The binder covers a surface of the transposase IS200-like domain-containing protein from Planctomycetota that is built from several strands and their neighboring loops and helices. Every structure and binding outcome here is a computed prediction, and none comes from an experiment.

Target sequence: MPRLIGYHWVKSCYGQWFPGDERGHWSEAWDEQIGYIEPHILHPGDPMRRRMAEERTKHPPAVLDNTMIRVVADTIANCSTASDWNVAAIAIEPTHVHLAMTQTARDVNKTVKWLAYQTAKSIHRLTSHTGPVWCKGRWLEFIDDASHWENLNRYINEHNERRYGTPHPFHFVIQ

Starting binder: SEVMDKLYEWLVMAADGDEELVIQAISDISKLIETVDLSDDDYKFAVRLLVNIVRNYELDQDDDDN

In silico complex, binder last:
């Protein structure tokens, strides 16, 4: 029986990605390892697909500014306090959120839907942003390996080191 | 590592949930696995990422609980 350690949840901001998006390119730093020559080797950059996807977008992209990041953080902290799980690590970027959450006795799929709903609701109530906040999809992964969990936590905390100069800028994180 | 950073970027792209983006992430990760001599850790992560992208997409397609 696998030992559940926790979950990795990712939610992307609305409108951050399009089919054909150039952001999928390998960086030039990869040239030395794989012989990078053109973006098409490593991602789907296609101006026609991108243009078609952009034409279907009804709302502007959501980008989390510092106020919205604080709102998301406070909302997740409140949700955790009201629940049976803790935040082991969290990074709230302008374009997406990474959450390492501990086990819960509740349905984790419903829990992360609740988190997405509560954070979007809080942003609409407490900031000037009026459009969609999150994409429809999400990443949710069950973590049952200690080294994987440790690597994930380190990866998430590195975001905070880059942004704030500390791996733990949020007091509600339970190590 | 830059490989891990790129894999996480594809993870975030796939988390969007758009079918074309999910398929593209799968294609890009598969290409990486086929063309780059990955470390054991990077290879394991890339394979796990592929599996979980498909799993997450299938779960998003189900009639979900209200």
């Amino acid at each position: 029986m696998p030992r559940l350690i926790g979950y990795h949840w990712v939610k992307s901001c609305y409108g951050q990605w399009f089919p054909g998006d150039e952001r999928g390119h390998w960086s030039e730093a990869w040239d030395e390892q794989i012989g990078y020559i053109e973006p098409h080797i490593l991602h789907p950059g296609d101006p026609m697909r991108r243009r078609m996807a952009e034409e279907r977008t009804k709302h502007p992209p959501a980008v989390l500014d510092n106020t919205m990041i604080r709102v998301v953080a406070d909302t997740i902290a409140n949700c955790s306090t009201a629940s049976d799980w803790n935040v082991a690590a969290i990074a709230i970027e302008p374009t997406h959120v990474h959450l390492a959450m501990t086990q819960t006795a509740r349905d984790v799929n419903k829990t992360v839907k609740w988190l997405a709903y509560q954070t979007a609701k809080s942003i609409h109530r407490l900031t000037s942003h009026t459009g969609p906040v999150w994409c429809k999809g999400r990443w949710l992964e069950f973590i049952d390996d200690a080294s994987h969990w440790e690597n994930l936590n380190r990866y998430i905390n590195e975001h905070n080191e880059r942004r704030y100069g500390t791996p733990h800028p949020f007091h509600f994180v339970i190590q | 590592s830059e490989v891990m950073d790129k894999l996480y970027e594809w993870l975030v792209m796939a988390a969007d949930g758009d079918e074309e983006l999910v398929i593209q992430a799968i294609s890009d990760i598969s290409k990486l696995i086929e063309t780059v001599d990955l470390s054991d850790d990077d290879y394991k992560f890339a394979v796990r990422l592929l599996v979980n992208i498909v799993r997450n997409y299938e779960l998003d397609q189900d009639d979900d609980d209200n």

The binder has three helices. Each variant is compared with the working design, the best so far, and all substitutions are in the binder.

What does arginine in place of Asn52, in helix 3, do? Predicted affinity increases. Asparagine lies against target Trp139 and hydrogen-bonds to target Glu141. Arginine keeps the packing, forms a salt bridge with Glu141 and reaches the backbone of target Leu140, so its length and charge seem to suit this strand. This variant becomes the working design.

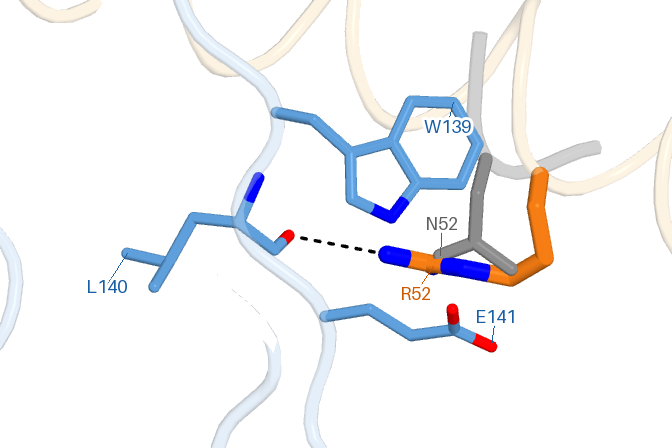
Arginine in place of Asn52 beside target Trp139, Leu140 and Glu141, with the old side chain gray, the new one orange and target residues blue. These views use one predicted model apiece and draw its polar contacts as dashes; only those that persist from model to model count as bonds in the text.

And alanine in place of Arg52? The variant is far inferior by the score. A methyl group still touches target Trp139 but can make neither polar link. Binder Asn56 also loses its hydrogen bond to the backbone of target Arg138.

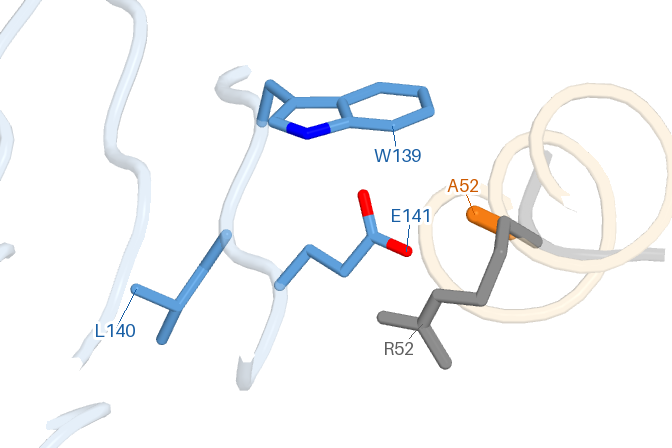
Alanine in place of Arg52, with target Trp139, Leu140 and Glu141.

How do arginine in place of Lys6, lysine in place of Ala15 and methionine in place of Ile53 fare? The calculation strongly disfavors them and finds no reliable binding position. Ala15, in helix 1, normally nestles against target Val10, Arg138 and Trp139. Lysine may not fit there, though no single substitution can be blamed.

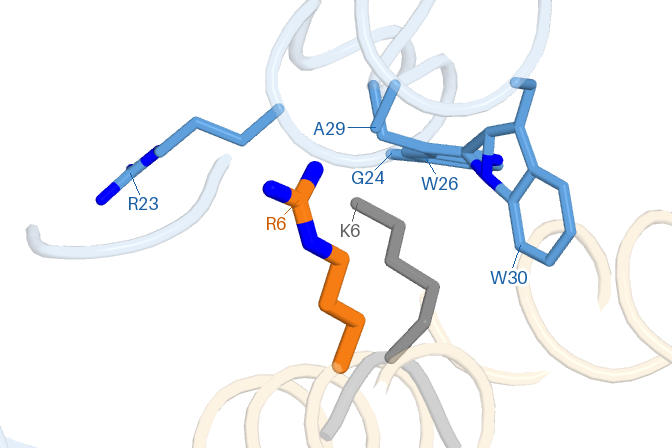
Arginine in place of Lys6, overlaid on the earlier pose, near target Trp26 and Trp30.

What about arginine in place of Lys6 with tryptophan in place of Arg48? Predicted affinity decreases. Position 6 keeps target Trp26 but loses Trp30. Where Arg48 only grazes target His148, tryptophan packs against Trp139, Glu141 and His148. Binder Arg52 and Asn56 each lose a hydrogen bond to the target backbone, which may outweigh that packing.

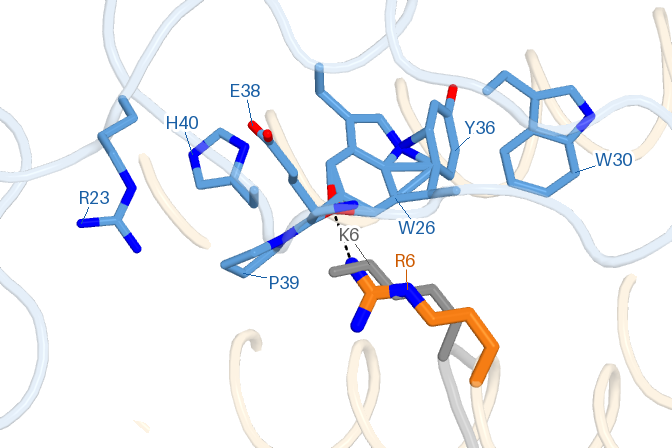
Arginine in place of Lys6, with target Trp26 and Trp30.

What follows from asparagine in place of Asp28, proline in place of Phe45 and asparagine in place of Arg48? The set is computed to be unfavorable. Position 28 trades target Trp26 for a hydrogen bond to the Gly24 backbone. Positions 45 and 48 lose their light touch on target His148, and binder Arg52 releases target Leu140. Proline may also strain helix 3.

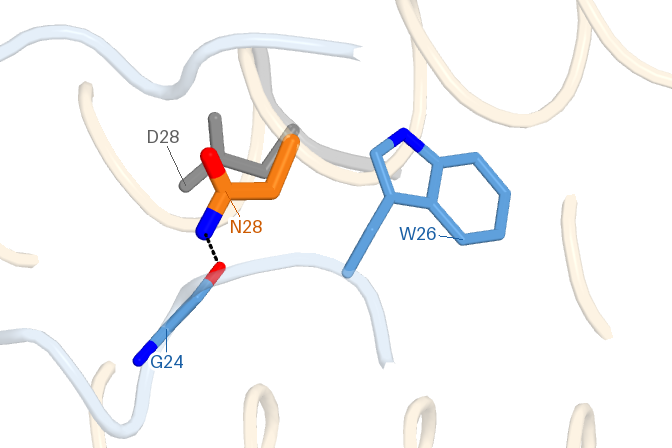
Asparagine in place of Asp28, with target Gly24 and Trp26.

Does anything change with lysine in place of Glu9, proline in place of Asp16 and alanine in place of Asp28? Predicted affinity holds about level, and the working design stays. Position 9 remains marginal and position 28 leaves target Trp26. Proline preserves the backbone hydrogen bond to target Gly137 and adds packing on Trp17, while binder Met13 loses that tryptophan. Gains and losses may cancel.

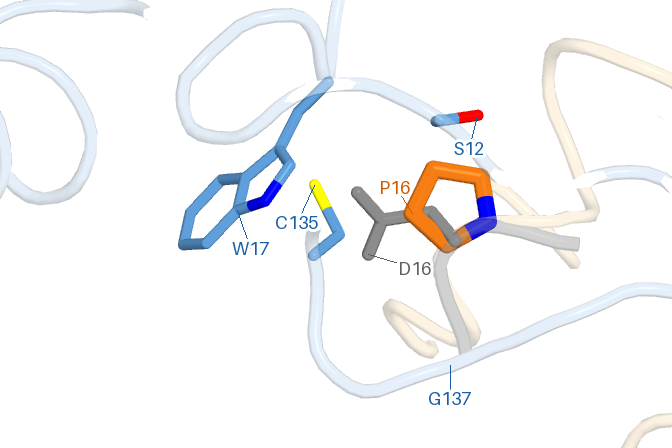
Proline in place of Asp16, with target Trp17, Cys135 and Gly137.

What of valine in place of Asp18 and leucine in place of Lys31? The pair is inferior by the score. In the loop after helix 1, valine exchanges a faint contact with target Pro19 for packing on Met52. Position 31 has no lasting target contact either way, and binder Val36 loses target Ile34. These contacts do not clearly explain the decline.

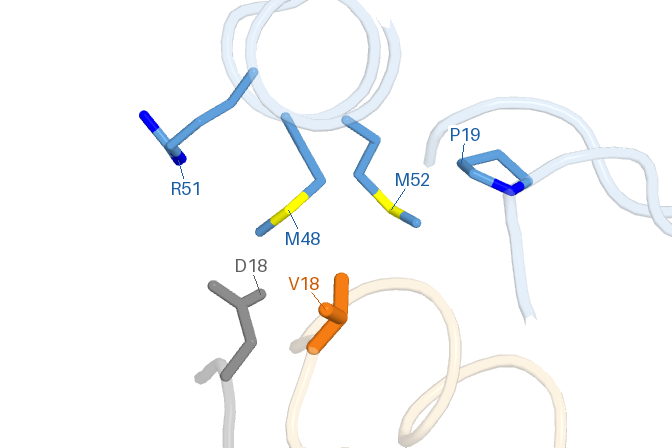
Valine in place of Asp18, with target Pro19 and Met52.

How does isoleucine in place of Lys6 combine with histidine in place of Asn56? Predicted affinity decreases sharply, and the binder shifts. Isoleucine keeps target Trp30 but loses Trp26. Histidine still hydrogen-bonds to target Arg138 but lacks asparagine's bonds to the backbone of Arg138 and Leu140. A compact amide probably fits this strand better, though the two effects are not separated.

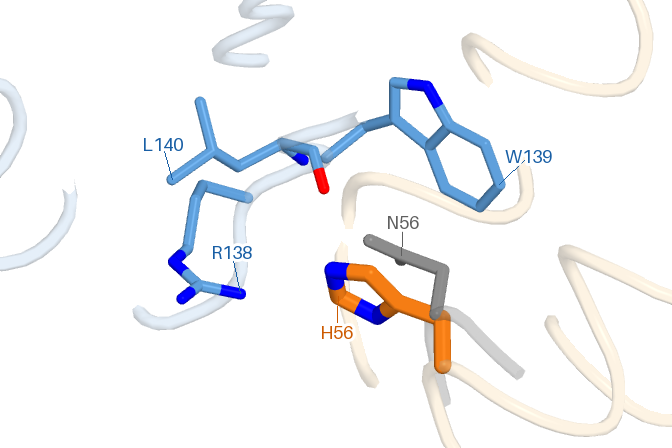
Histidine in place of Asn56, with target Arg138, Trp139 and Leu140.

What happens with tyrosine in place of Leu11, asparagine in place of Ala15 and alanine in place of Val36? They are computed to be highly unfavorable, with no credible placement of the binder. Leu11 and Ala15 ordinarily share target Val10 and Trp139, while Val36 touches target Ile34. Larger, more polar groups may crowd the patch under helix 1.

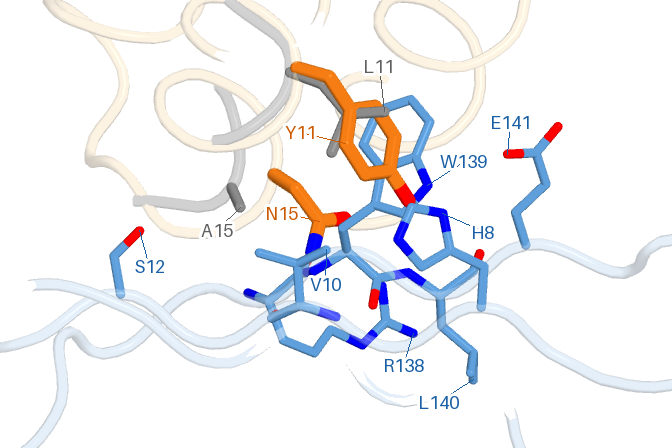
Tyrosine in place of Leu11 and asparagine in place of Ala15, overlaid on the earlier pose, near target His8, Val10 and Trp139.

And threonine in place of Val3, asparagine in place of Leu49 and aspartate in place of Asn56? The calculation strongly disfavors this variant, whose position on the target is uncertain. Val3 has no persistent contact to lose, but Leu49 covers target Trp139 and Asn56 bonds to the adjacent backbone. Plausibly the losses are hydrophobic cover and a hydrogen-bond donor, which aspartate's side chain lacks.

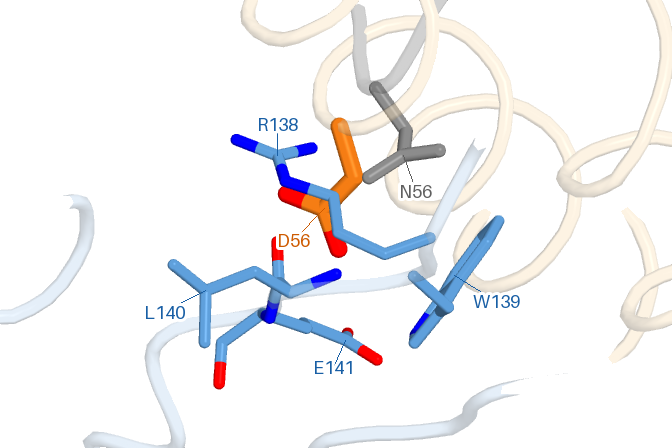
Aspartate in place of Asn56, overlaid on the earlier pose, near target Arg138, Trp139 and Leu140.

What does leucine in place of Arg52 give? Predicted affinity decreases greatly. Leucine packs on target Trp139 and Glu141, but the salt bridge and the bond to Leu140 vanish, and the binder moves. Taken with alanine and asparagine, this suggests the site rewards a long polar side chain rather than bulk alone.

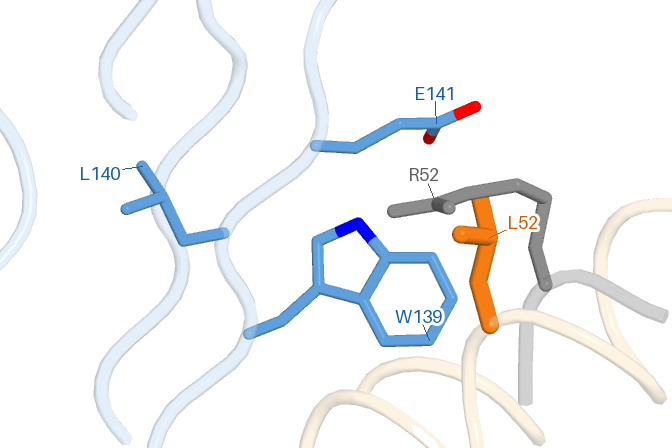
Leucine in place of Arg52, with target Trp139, Leu140 and Glu141.

How do threonine in place of Asp16, aspartate in place of Glu20 and asparagine in place of Asp60 perform? The calculation favors them, and all three enter the working design. Threonine adds packing on target Trp17 while keeping Cys135 and Gly137. Asp20 retains the salt bridge to target Arg51. Asn60 goes from merely touching target Arg138 to hydrogen-bonding with its backbone. Either new contact could help, but the credit cannot be divided.

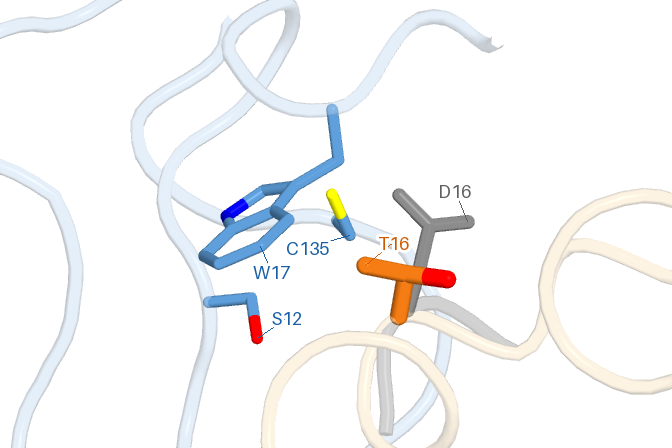
Threonine in place of Asp16, with target Ser12, Trp17 and Cys135.

What comes of tyrosine in place of Gly17, valine in place of Asp28 and isoleucine in place of Leu32? The result is markedly inferior by the score. Where glycine only brushes target Gly137, tyrosine packs on Phe18, Pro19, Met48, Met52 and Cys135. Valine finds target Ile41 and Leu42, and position 32 keeps Trp30. However, the binder shifts and its Tyr8 loses target His8 and Leu152, so the new packing may displace a better anchor.

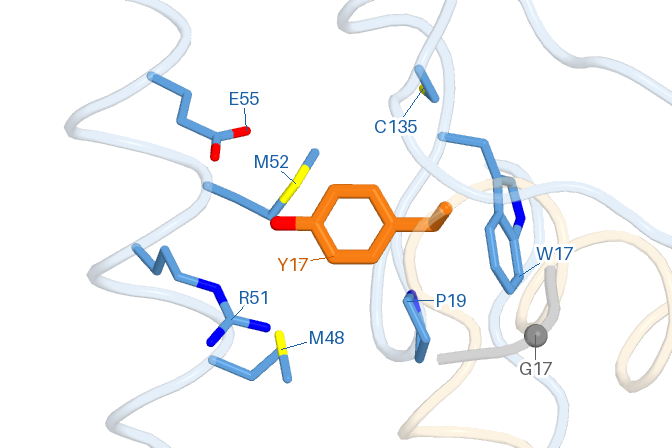
Tyrosine in place of Gly17, with the old binder overlaid on the new pose, near target Pro19, Met48, Met52 and Cys135.

What is the effect of arginine in place of Glu2 and glutamine in place of Leu11? Together they are computed to be unfavorable. Position 2, previously peripheral, gains a salt bridge to target Asp31. Glutamine keeps target Trp139 but loses His8 and Val10, and binder Tyr8 also loses His8. The weakened hydrophobic packing is the likelier cause.

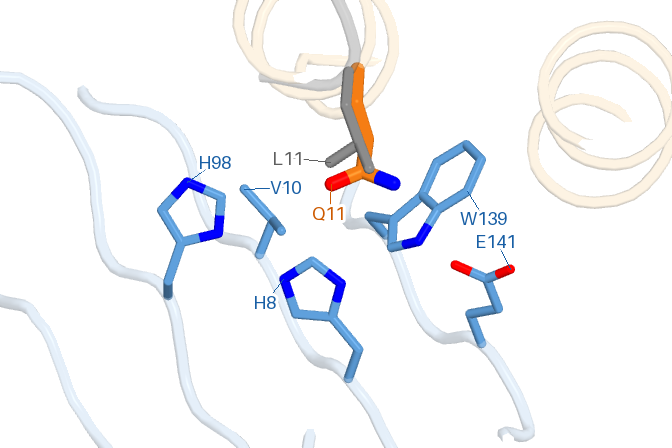
Glutamine in place of Leu11, with target His8, Val10 and Trp139.

And methionine in place of Glu2? The score is essentially unchanged, so glutamate stays. Methionine replaces a glancing contact with target Gln33 by packing on Trp30, which apparently adds little at this end of helix 1.

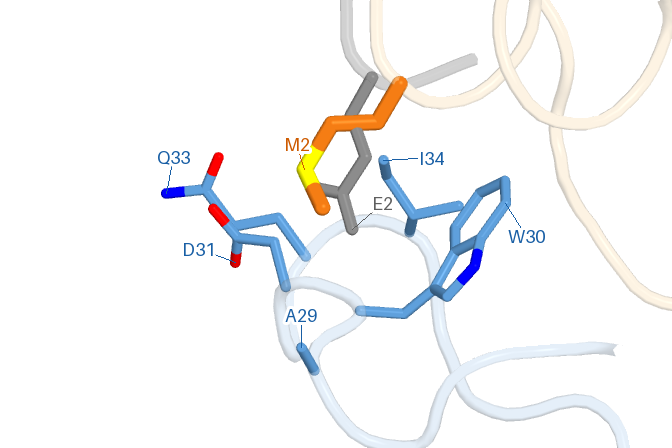
Methionine in place of Glu2, with target Trp30 and Gln33.

What about serine in place of Asp28 and glutamate in place of Leu59? The pair is superior by the score and joins the working design. Serine gives up a faint contact with target Trp26. Glutamate forms a salt bridge with target Arg138, which leucine only skims. That pairing may explain the gain, even though binder Arg52 loses its bridge to target Glu141 and sits near the like-charged Arg138.

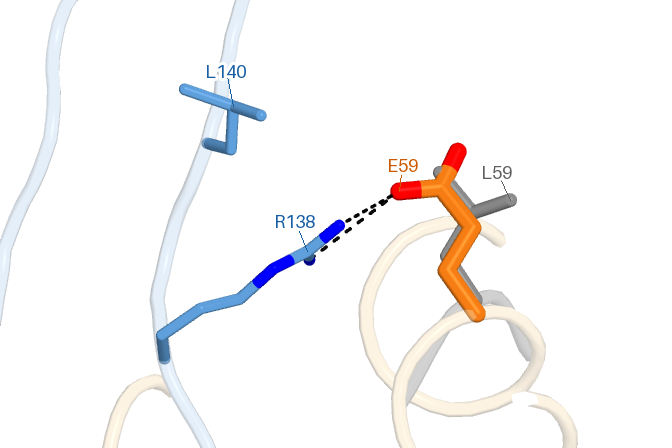
Glutamate in place of Leu59, with target Arg138 and Leu140.

Do alanine in place of Leu32 and serine in place of Asp63 matter? The calculation is roughly indifferent, and neither is kept. Alanine touches target Trp30 where leucine has no stable contact, while serine forfeits a salt bridge to target Lys113. Both contacts may be minor, or they may offset each other.

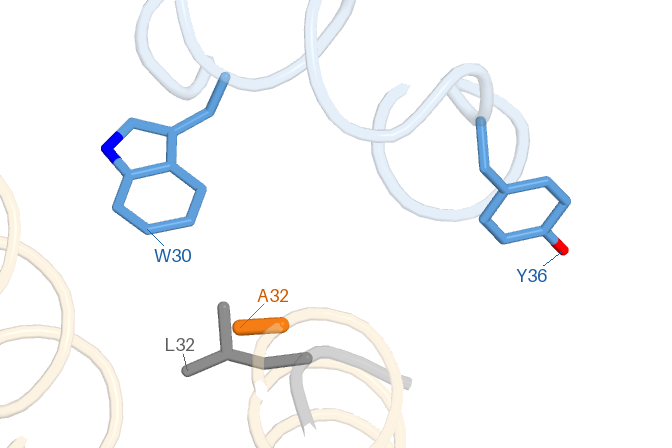
Alanine in place of Leu32, with target Trp30 and Tyr36.

The best design carries Thr16, Asp20, Ser28, Arg52, Glu59 and Asn60. It is far superior to the start by the score, and its interface is modelled with confidence.

Final binder: SEVMDKLYEWLVMAATGDEDLVIQAISSISKLIETVDLSDDDYKFAVRLLVRIVRNYEENQDDDDN

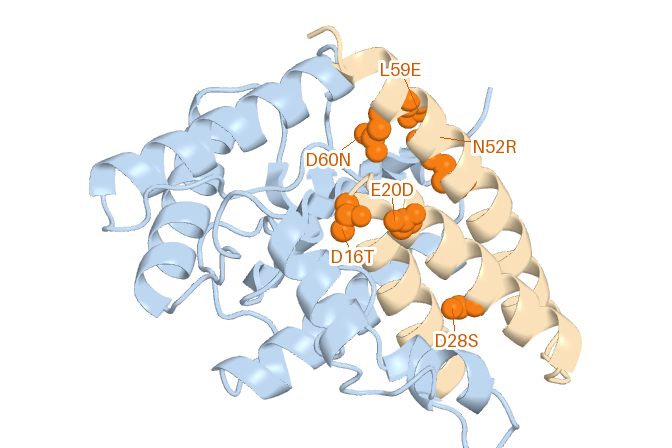
The final complex, with the target pale blue, the binder pale orange and side chains that differ from the start as orange spheres.

The predictions favor a binder that grips the target from Gly137 to Glu141. Binder Leu11, Ala15, Leu49 and Ile53 give target Trp139 nonpolar cover, with position 15 small, and Tyr8 rests on target His8, Leu152 and Tyr155. Helix 3 supplies the polar partners: arginine at 52, the best-isolated preference, and amides at 56 and 60 bond to the target backbone, while glutamate at 59 meets target Arg138. The calculations argue against alanine or leucine at 52 and, less directly, against polar residues at 11 or 49, larger ones at 15 or 17, and extra packing that costs the backbone hydrogen bonds.